Antibody edits against an acyl carrier protein

The target is an acyl carrier protein from Alphaproteobacteria. Its site is a mostly helical surface where hydrophobic side chains lie among acidic ones.

Target sequence: MNDITAEVRDIIVFHLGVPEAKITHDARFKDDLGADSLDLVEIVMTCEERFDLEIPTKAAVTLATVGDVVRYIETRQAEPAAPAKSVAVRRPRLSFG

The binder, an antibody Fv, starts as: VH: QVQLQESGAEVMKPGASVKISCKATGYTFTRYAMEWMKQRPGGGLEYIGEIIVRVGMTYYNEKFKGKATFTADTSSNTAYMQLSSLTSEDSAVYYCARSHQGDLYWGQGTTLTVSS VL: DIELTQSPATLSVTPGDSVSLSCRASQSIGKNLHWYQQKSHEPPRLLIKYASQSASGIPSRFSGSGSGTDFTLSINSVETEDFGMYFCGQKFKGRRTFGGGTKLEIK

A model of the two together, with the target as the first chain:
Amino acid sequence: MNDITAEVRDIIVFHLGVPEAKITHDARFKDDLGADSLDLVEIVMTCEERFDLEIPTKAAVTLATVGDVVRYIETRQAEPAAPAKSVAVRRPRLSFG
Amino acid sequence: QVQLQESGAEVMKPGASVKISCKATGYTFTRYAMEWMKQRPGGGLEYIGEIIVRVGMTYYNEKFKGKATFTADTSSNTAYMQLSSLTSEDSAVYYCARSHQGDLYWGQGTTLTVSS
Amino acid sequence: DIELTQSPATLSVTPGDSVSLSCRASQSIGKNLHWYQQKSHEPPRLLIKYASQSASGIPSRFSGSGSGTDFTLSINSVETEDFGMYFCGQKFKGRRTFGGGTKLEIK
Repeated sequence: MNDITAEVRDIIVFHLGVPEAKITHDARFKDDLGADSLDLVEIVMTCEERFDLEIPTKAAVTLATVGDVVRYIETRQAEPAAPAKSVAVRRPRLSFG
Repeated sequence: QVQLQESGAEVMKPGASVKISCKATGYTFTRYAMEWMKQRPGGGLEYIGEIIVRVGMTYYNEKFKGKATFTADTSSNTAYMQLSSLTSEDSAVYYCARSHQGDLYWGQGTTLTVSS
Repeated sequence: DIELTQSPATLSVTPGDSVSLSCRASQSIGKNLHWYQQKSHEPPRLLIKYASQSASGIPSRFSGSGSGTDFTLSINSVETEDFGMYFCGQKFKGRRTFGGGTKLEIK
């Protein structure tokens, strides 16, 4: 179990109170873990804070399983840093122009 | 530091409506849910529900559906709870609270008295 | 909804005593049980989160234990500032419930 999977599992336990054994990669938040839409939004917001990333609402609604969340986070953490529109308070002036 | 400043005490007549405000400072308002609680004389605490400020999604405890309505104004970092069709059973202290991973940061409370 | 039952309703003690407060859940909630202190004319304050994790700034004389359905808040050597109400609370599927409270009062 990698660090991301372990952290996501901890978040799910904190929000839903389900046994860790139920929190498999294929587990569906709604059908298997009993989450409703409110629970999912709260889990996503906690993941954003924990992993210091953004999960836009359009992406969040596609994350049906625990594995979907883990893969989304893994993908975002593997990406090279883009010029930060949403995380930079101030950009340095570009020196290449 | 997180601070939640609620509006002042209210005295209302039965049948009226009241809107309680909760101004948030010390954190990014849109990143957290705002919960609302009722505490009757004698100390019992009841969860009314919550608003997810970022998206405006609300949840109401079944007991308070039709009684309470939550809104939020991100331009003023203020959450609101409106209570309608007031009766003496609505006399209580009402708290807003910001929730984060098991932590609750409570406002100072708003005392509502409903009397004829 | 998950019902939380606190006992005793009132606990009369002398400063320096050590005490235990009980909270029982109507179904298993794992460790998703939180303890709050409420002094006269103040909002509640979080003491213990997730059954046993001390909140920031809470004196070490407060500790929590338990999981599943049975939870305990322990106060070692009660101080005069500790008198007041104690609530347990939980949140499951976006729904928060509280116990009825235990009043800790001076004997």

The structures and the effect of each change are inferred from computer predictions, not measured. Binder residues are marked heavy or light, and unmarked residues are the target's. Numbering is sequential along each chain. Each mutant is made from, and compared with, the template, meaning the best design so far.

At the start, heavy I52, M57 and Y59 gather around L38. Heavy R54 forms a salt bridge with E48, and heavy Y32 and H100 hydrogen-bond to E49. Light K91 pairs with E42, and light Y50 rests against F14.

1. Q: What is your verdict on heavy R31M with heavy R54Y: a help, a hindrance, or neither for predicted binding? A: A hindrance. In the template, heavy R31 in CDR-H1 only grazes the target, while heavy R54 in CDR-H2 pairs with E48 and hydrogen-bonds to the I55 backbone. The mutant cannot be placed reliably, but removing positive charges beside an acidic patch is a plausible cost. The template stays.

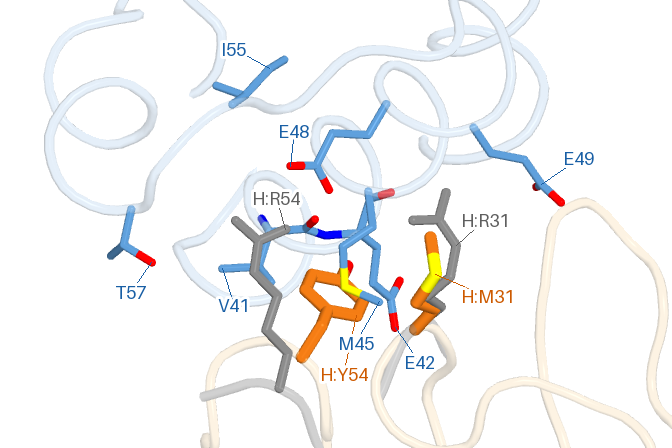
Heavy R31M and R54Y, overlaid on the template's pose near M45, E48, E49 and I55, with old side chains gray, new ones orange and target residues blue. In every panel, a dashed line is a polar contact in that particular model; the discussion ignores those that don't recur across predictions.

2. Q: Which tag fits the prediction for light G30Y with light N32F: better, worse or tie? A: Better, by far. In CDR-L1, the glycine has no steady contact and the asparagine only brushes F14. Now light Y30 lies against V13, and light F32 meets V13, F14 and F96. The pose shifts, adding a backbone hydrogen bond between light K93 and F14. The rings probably help by covering a hydrophobic patch, and both edits enter the template.

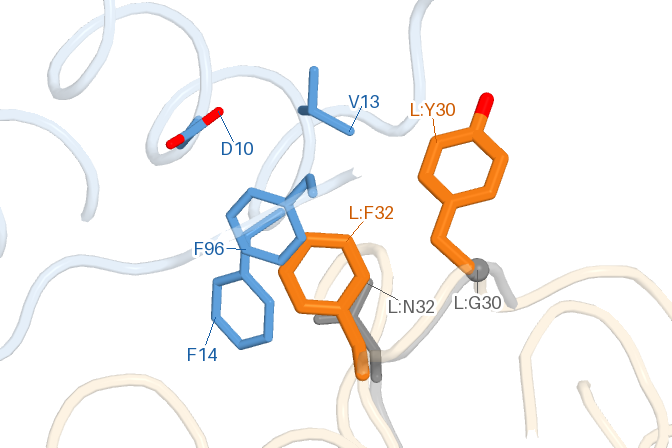
Light G30Y and N32F near D10, V13, F14 and F96, with the old binder overlaid on the new pose.

3. Q: Would you expect light F32N with light K93N to loosen the binder's modelled hold? A: Yes, it loosens. Light N32 keeps F14 but gives up V13 and F96. In CDR-L3, light N93 retains the backbone bond to F14 but loses the lysine's contact with L16 and G17. Either loss could be responsible, and neither edit is kept.

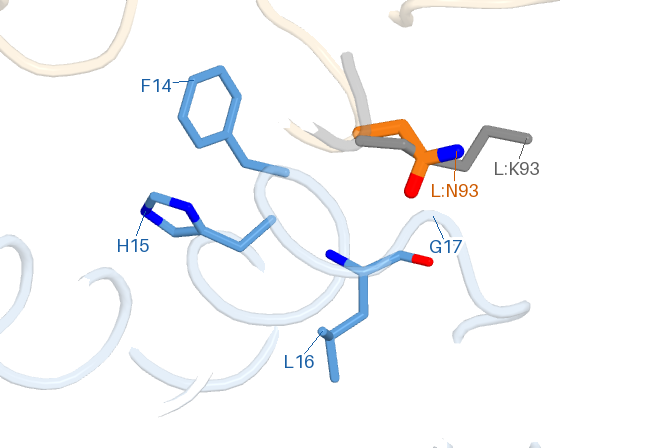
Light K93N beside F14, H15, L16 and G17.

4. Q: Assume heavy R54F and light K93Y are introduced. Is binding predicted to drop? A: Yes, sharply. The template's arginine pairs with E48, and its lysine lies along L16 and G17. No dependable pose emerges for the mutant, which is set aside. As in mutant 1, a ring replaces heavy R54, suggesting that the salt bridge matters, though neither mutant isolates it.

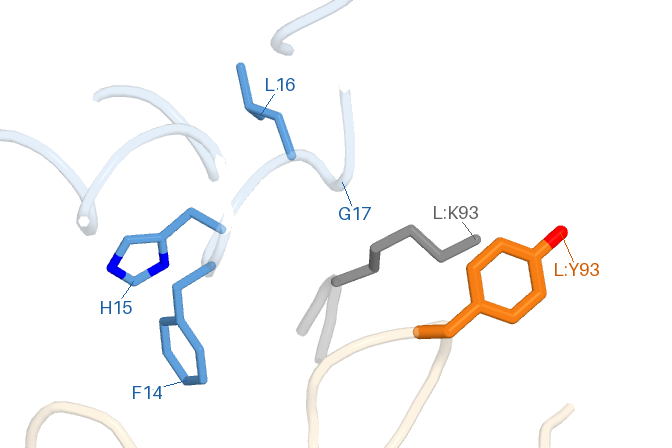
Light K93Y, overlaid on the template's pose near F14, L16 and G17.

5. Q: Is light Y30F with light F92R a help, a hindrance, or neither for predicted binding? A: A large hindrance. Light F30 lacks the tyrosine's steady contact with V13. In CDR-L3, light F92 covers V13, F14 and G17, whereas arginine keeps only G17, and the pose shifts. A charged side chain probably suits this nonpolar patch poorly. The template stands.

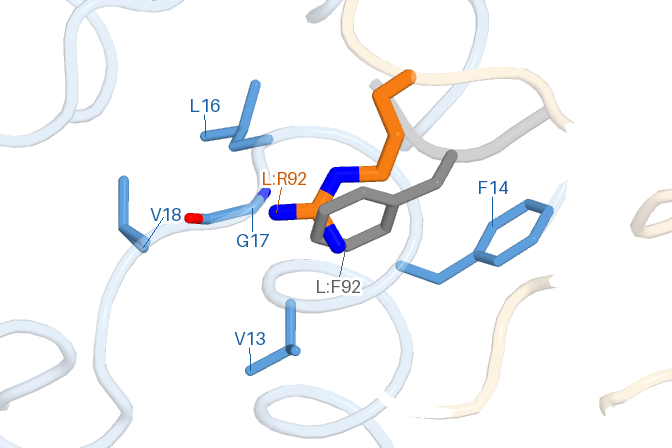
Light F92R near V13, F14 and G17.

6. Q: Better, worse or tie: what is predicted for heavy G102R with light F32A? A: Much worse. Arginine in CDR-H3 only skims F14, as the glycine does. Light A32 loses the ring's contacts with V13, F14 and F96, and in the shifted pose light Y30 and F92 also leave V13. The ring may therefore help seat its neighbours. Both edits are dropped.

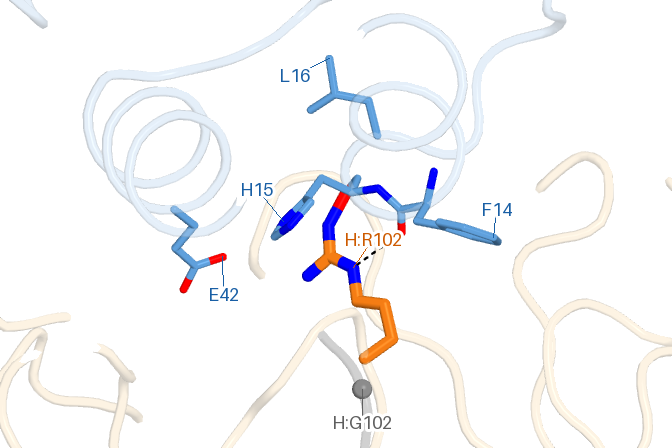
Heavy G102R near F14, H15, L16 and E42.

7. Q: Would you expect heavy H100K with heavy Q101F to loosen the computed hold? A: No, it tightens it. In CDR-H3, heavy K100 replaces a hydrogen bond to E49 with a salt bridge. Where the glutamine meets only T46, heavy F101 also reaches I11, F14 and R50. Light K31 gains a salt bridge to D10 as well. Charge pairing and broader coverage may both contribute, and both edits join the template.

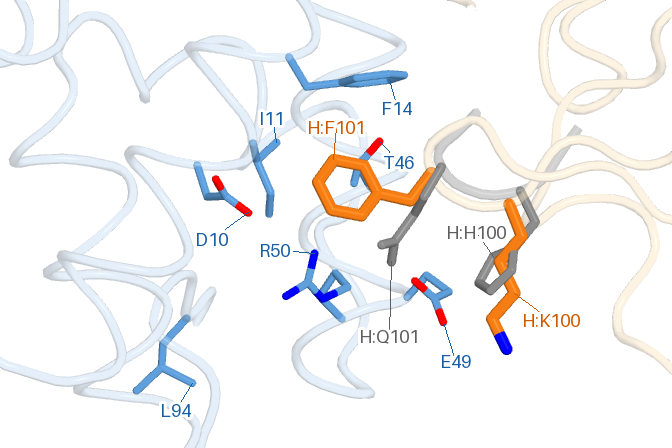
Heavy H100K and Q101F among I11, F14, T46, E49 and R50.

8. Q: Assume light F32V and light K91N are introduced. Is binding predicted to drop? A: Yes, steeply. In this template, light F32 sits against D10 and F14, and light K91 also leans on F14. Valine makes only glancing contact, and asparagine makes none that lasts. The pose shifts and the D10 salt bridge is lost. These shorter side chains seem unable to enclose F14, and neither is kept.

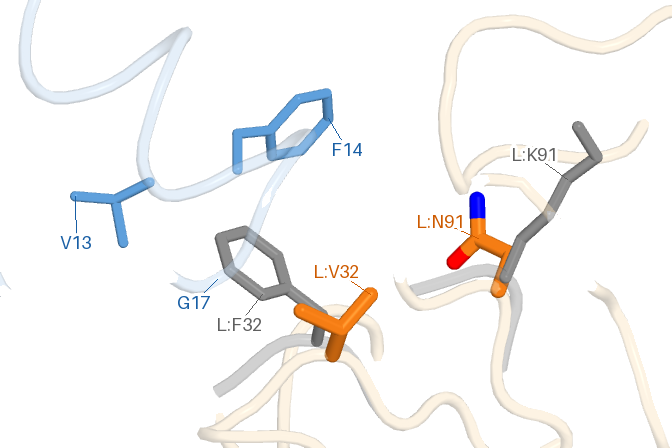
Light F32V and K91N near V13, F14 and G17, with the old binder overlaid on the new pose.

9. Q: What is your verdict on heavy M57L with light Y30T for predicted binding? A: A hindrance. Heavy M57 in CDR-H2 lies across S37 and L38, but leucine scarcely reaches L38. Threonine likewise only grazes V13, which the tyrosine covers. Lost reach is a likely cause at either position, and the template is unchanged.

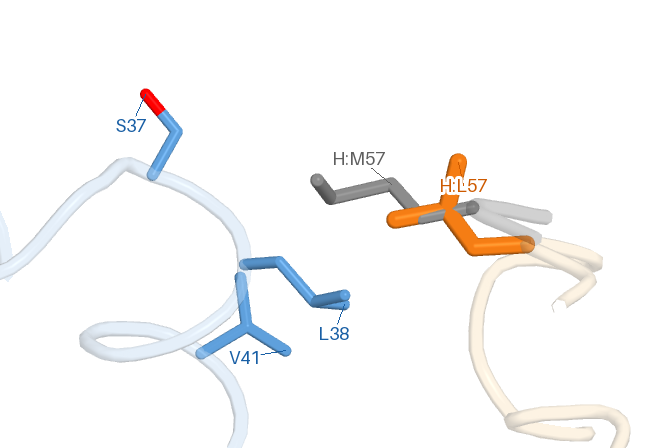
Heavy M57L beside S37, L38 and V41.

10. Q: Which tag fits the prediction for heavy E50Y with light F32K: better, worse or tie? A: Worse. Heavy Y50 in CDR-H2 removes a negative charge near E42, hydrogen-bonds to D36 and touches L38. Light K32 loses D10 but stays against F14 and bonds to the F14 and H15 backbone. These attractive contacts belong to a different pose and do not readily explain the result. Neither edit is carried forward.

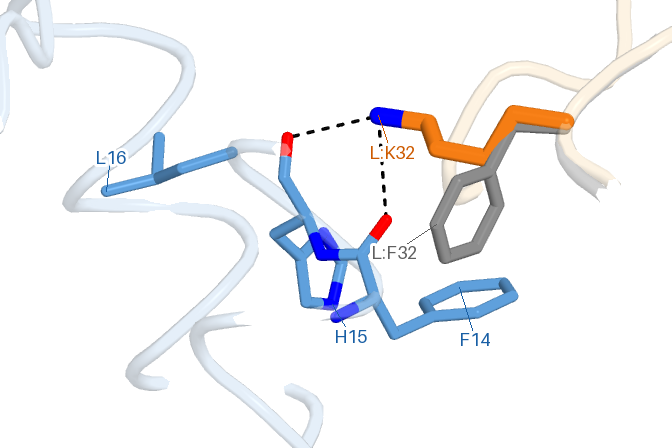
Light F32K near F14, H15 and L16, with the old binder overlaid on the new pose.

11. Q: Would you expect heavy T30N with light Y30F to loosen the modelled hold? A: Yes, it loosens. Heavy position 30, in CDR-H1, brushes M45 before and after, and either ring at light position 30 rests on V13. The contacts leave this decline unexplained, and the template stays.

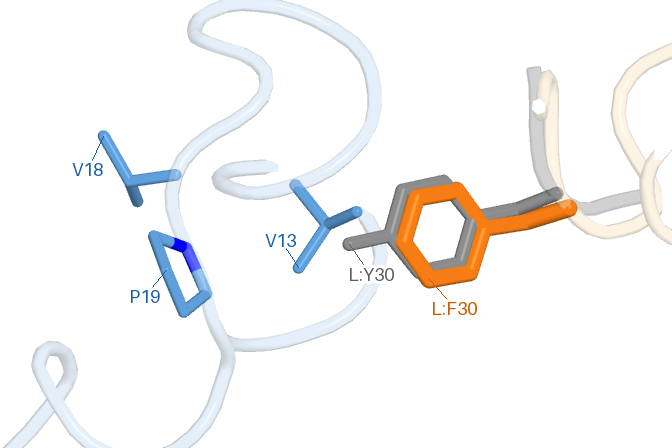
Light Y30F beside V13, V18 and P19.

12. Q: Assume heavy Y59F and light F32I are introduced. Is binding predicted to drop? A: Yes, by a lot. Heavy F59 in CDR-H2 meets L38 more fully than the tyrosine does, but light I32 keeps F14 while losing D10. The pose shifts, and heavy F101 leaves I11. A branched hydrophobic side chain may be a poor substitute for the flat ring of light F32. The mutant is discarded.

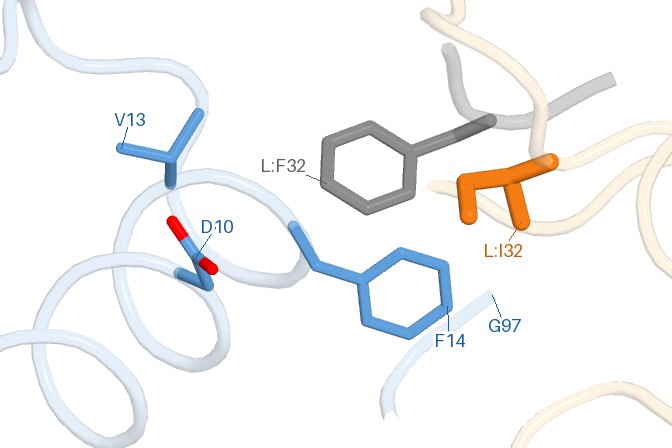
Light F32I near D10, V13 and F14.

13. Q: Is light Y30W with light K91E a help, a hindrance, or neither for predicted binding? A: A major hindrance. In the template, light Y30 touches V13 and light K91 touches F14. The mutant's placement is too uncertain to show new contacts. Glutamate might be repelled by E42, the lysine's partner in the starting design, or tryptophan might be too bulky. Neither edit is kept.

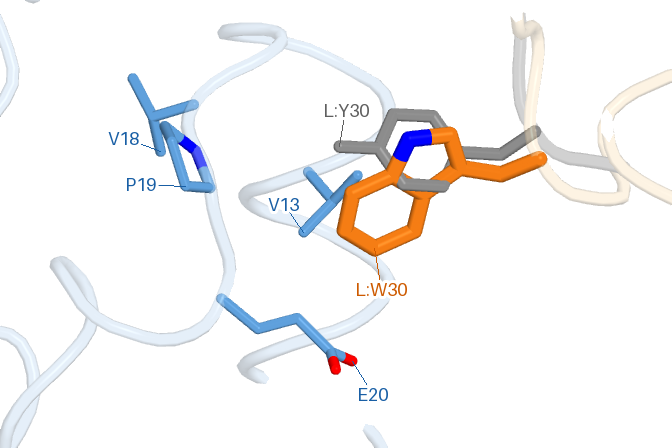
Light Y30W, overlaid on the template's pose near V13, V18, P19 and E20.

14. Q: Better, worse or tie: what is predicted for heavy K100L with light K93G? A: Better. Heavy L100 gives up the salt bridge but still touches E49 and adds M45 and T46, suggesting that nonpolar contact can stand in for charge here. Light G93 loses L16 and G17 yet keeps the backbone bond to F14, which needs no side chain. Heavy F101 also gains D10, and light Y30 meets E20 and hydrogen-bonds to its backbone. Both edits enter the template, their separate effects unknown.

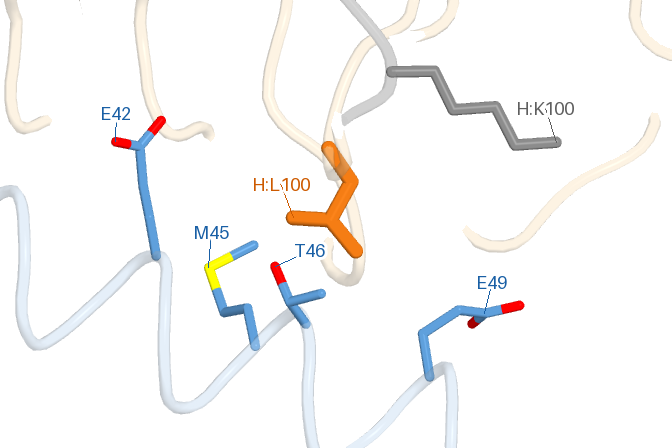
Heavy K100L among E42, M45, T46 and E49.

15. Q: Would you expect heavy F101V with light Y30G to loosen the computed hold? A: Yes, it loosens. Heavy V101 keeps F14 and T46 but trades D10, I11 and R50 for L94 and F96. Light G30 loses V13 and E20. The new contacts near the target's C-terminus apparently cannot make up for the missing rings, and the template stands.

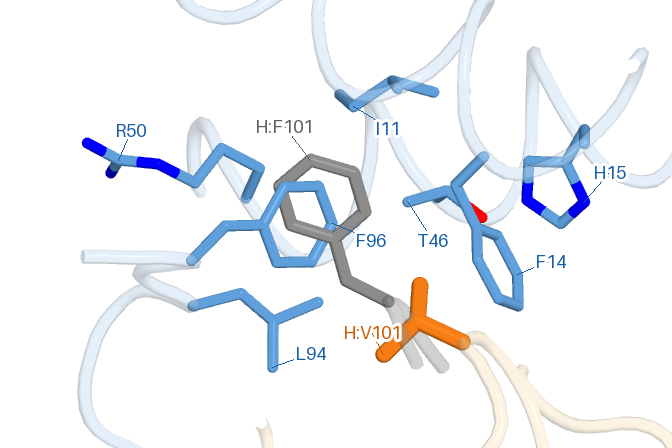
Heavy F101V near I11, F14, T46, R50, L94 and F96.

16. Q: Assume heavy L100F and heavy F101L are introduced. Is binding predicted to drop? A: Yes, greatly. The swap costs heavy position 100 its contact with M45, and heavy position 101 its contacts with D10 and R50. The pose shifts, and new salt bridges from heavy R31 to E49 and D52 do not compensate. Since composition is unchanged, the placement of each shape appears to matter. The swap is not kept.

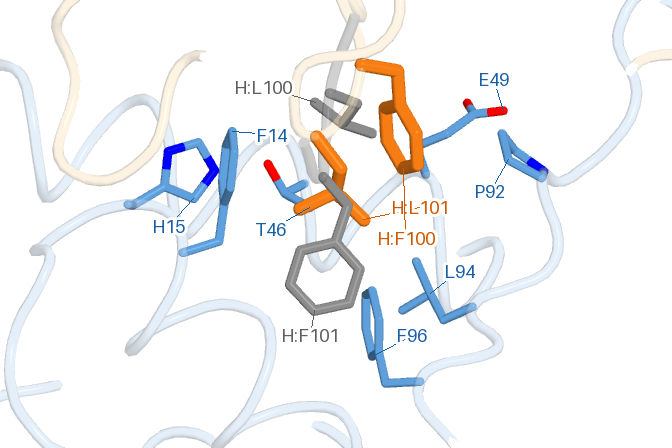
Heavy L100F and F101L near F14, T46 and E49.

The best design overall is mutant 14, predicted to bind far better than the start, with a confidently modelled interface. It carries heavy H100L and Q101F and light G30Y, N32F and K93G.

Final sequence: VH: QVQLQESGAEVMKPGASVKISCKATGYTFTRYAMEWMKQRPGGGLEYIGEIIVRVGMTYYNEKFKGKATFTADTSSNTAYMQLSSLTSEDSAVYYCARSLFGDLYWGQGTTLTVSS VL: DIELTQSPATLSVTPGDSVSLSCRASQSIYKFLHWYQQKSHEPPRLLIKYASQSASGIPSRFSGSGSGTDFTLSINSVETEDFGMYFCGQKFGGRRTFGGGTKLEIK

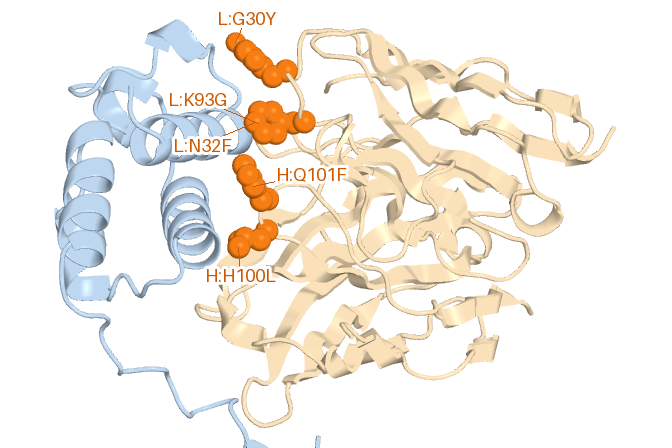
The final complex, with the target pale blue, the binder pale orange and side chains that differ from the start as orange spheres.

Because every mutant pairs two edits, preferences at single positions are inferences. The predictions favor aromatic cover around V13 and F14: tyrosine at light 30 and phenylalanine at light 32, light 92 and heavy 101. They favor leucine at heavy 100 against M45 and T46, with heavy I52 and M57 beside L38. Around these contacts, heavy R54 pairs with E48, light K31 with D10 and light K91 with E42, while heavy Y32 hydrogen-bonds to E49. Glycine suffices at light 93, which works through its backbone.

The predictions disfavor replacing those rings with small, branched or charged side chains, substituting other rings for light Y30, swapping heavy L100 and F101, or removing the positive charge at heavy 54 or light 91.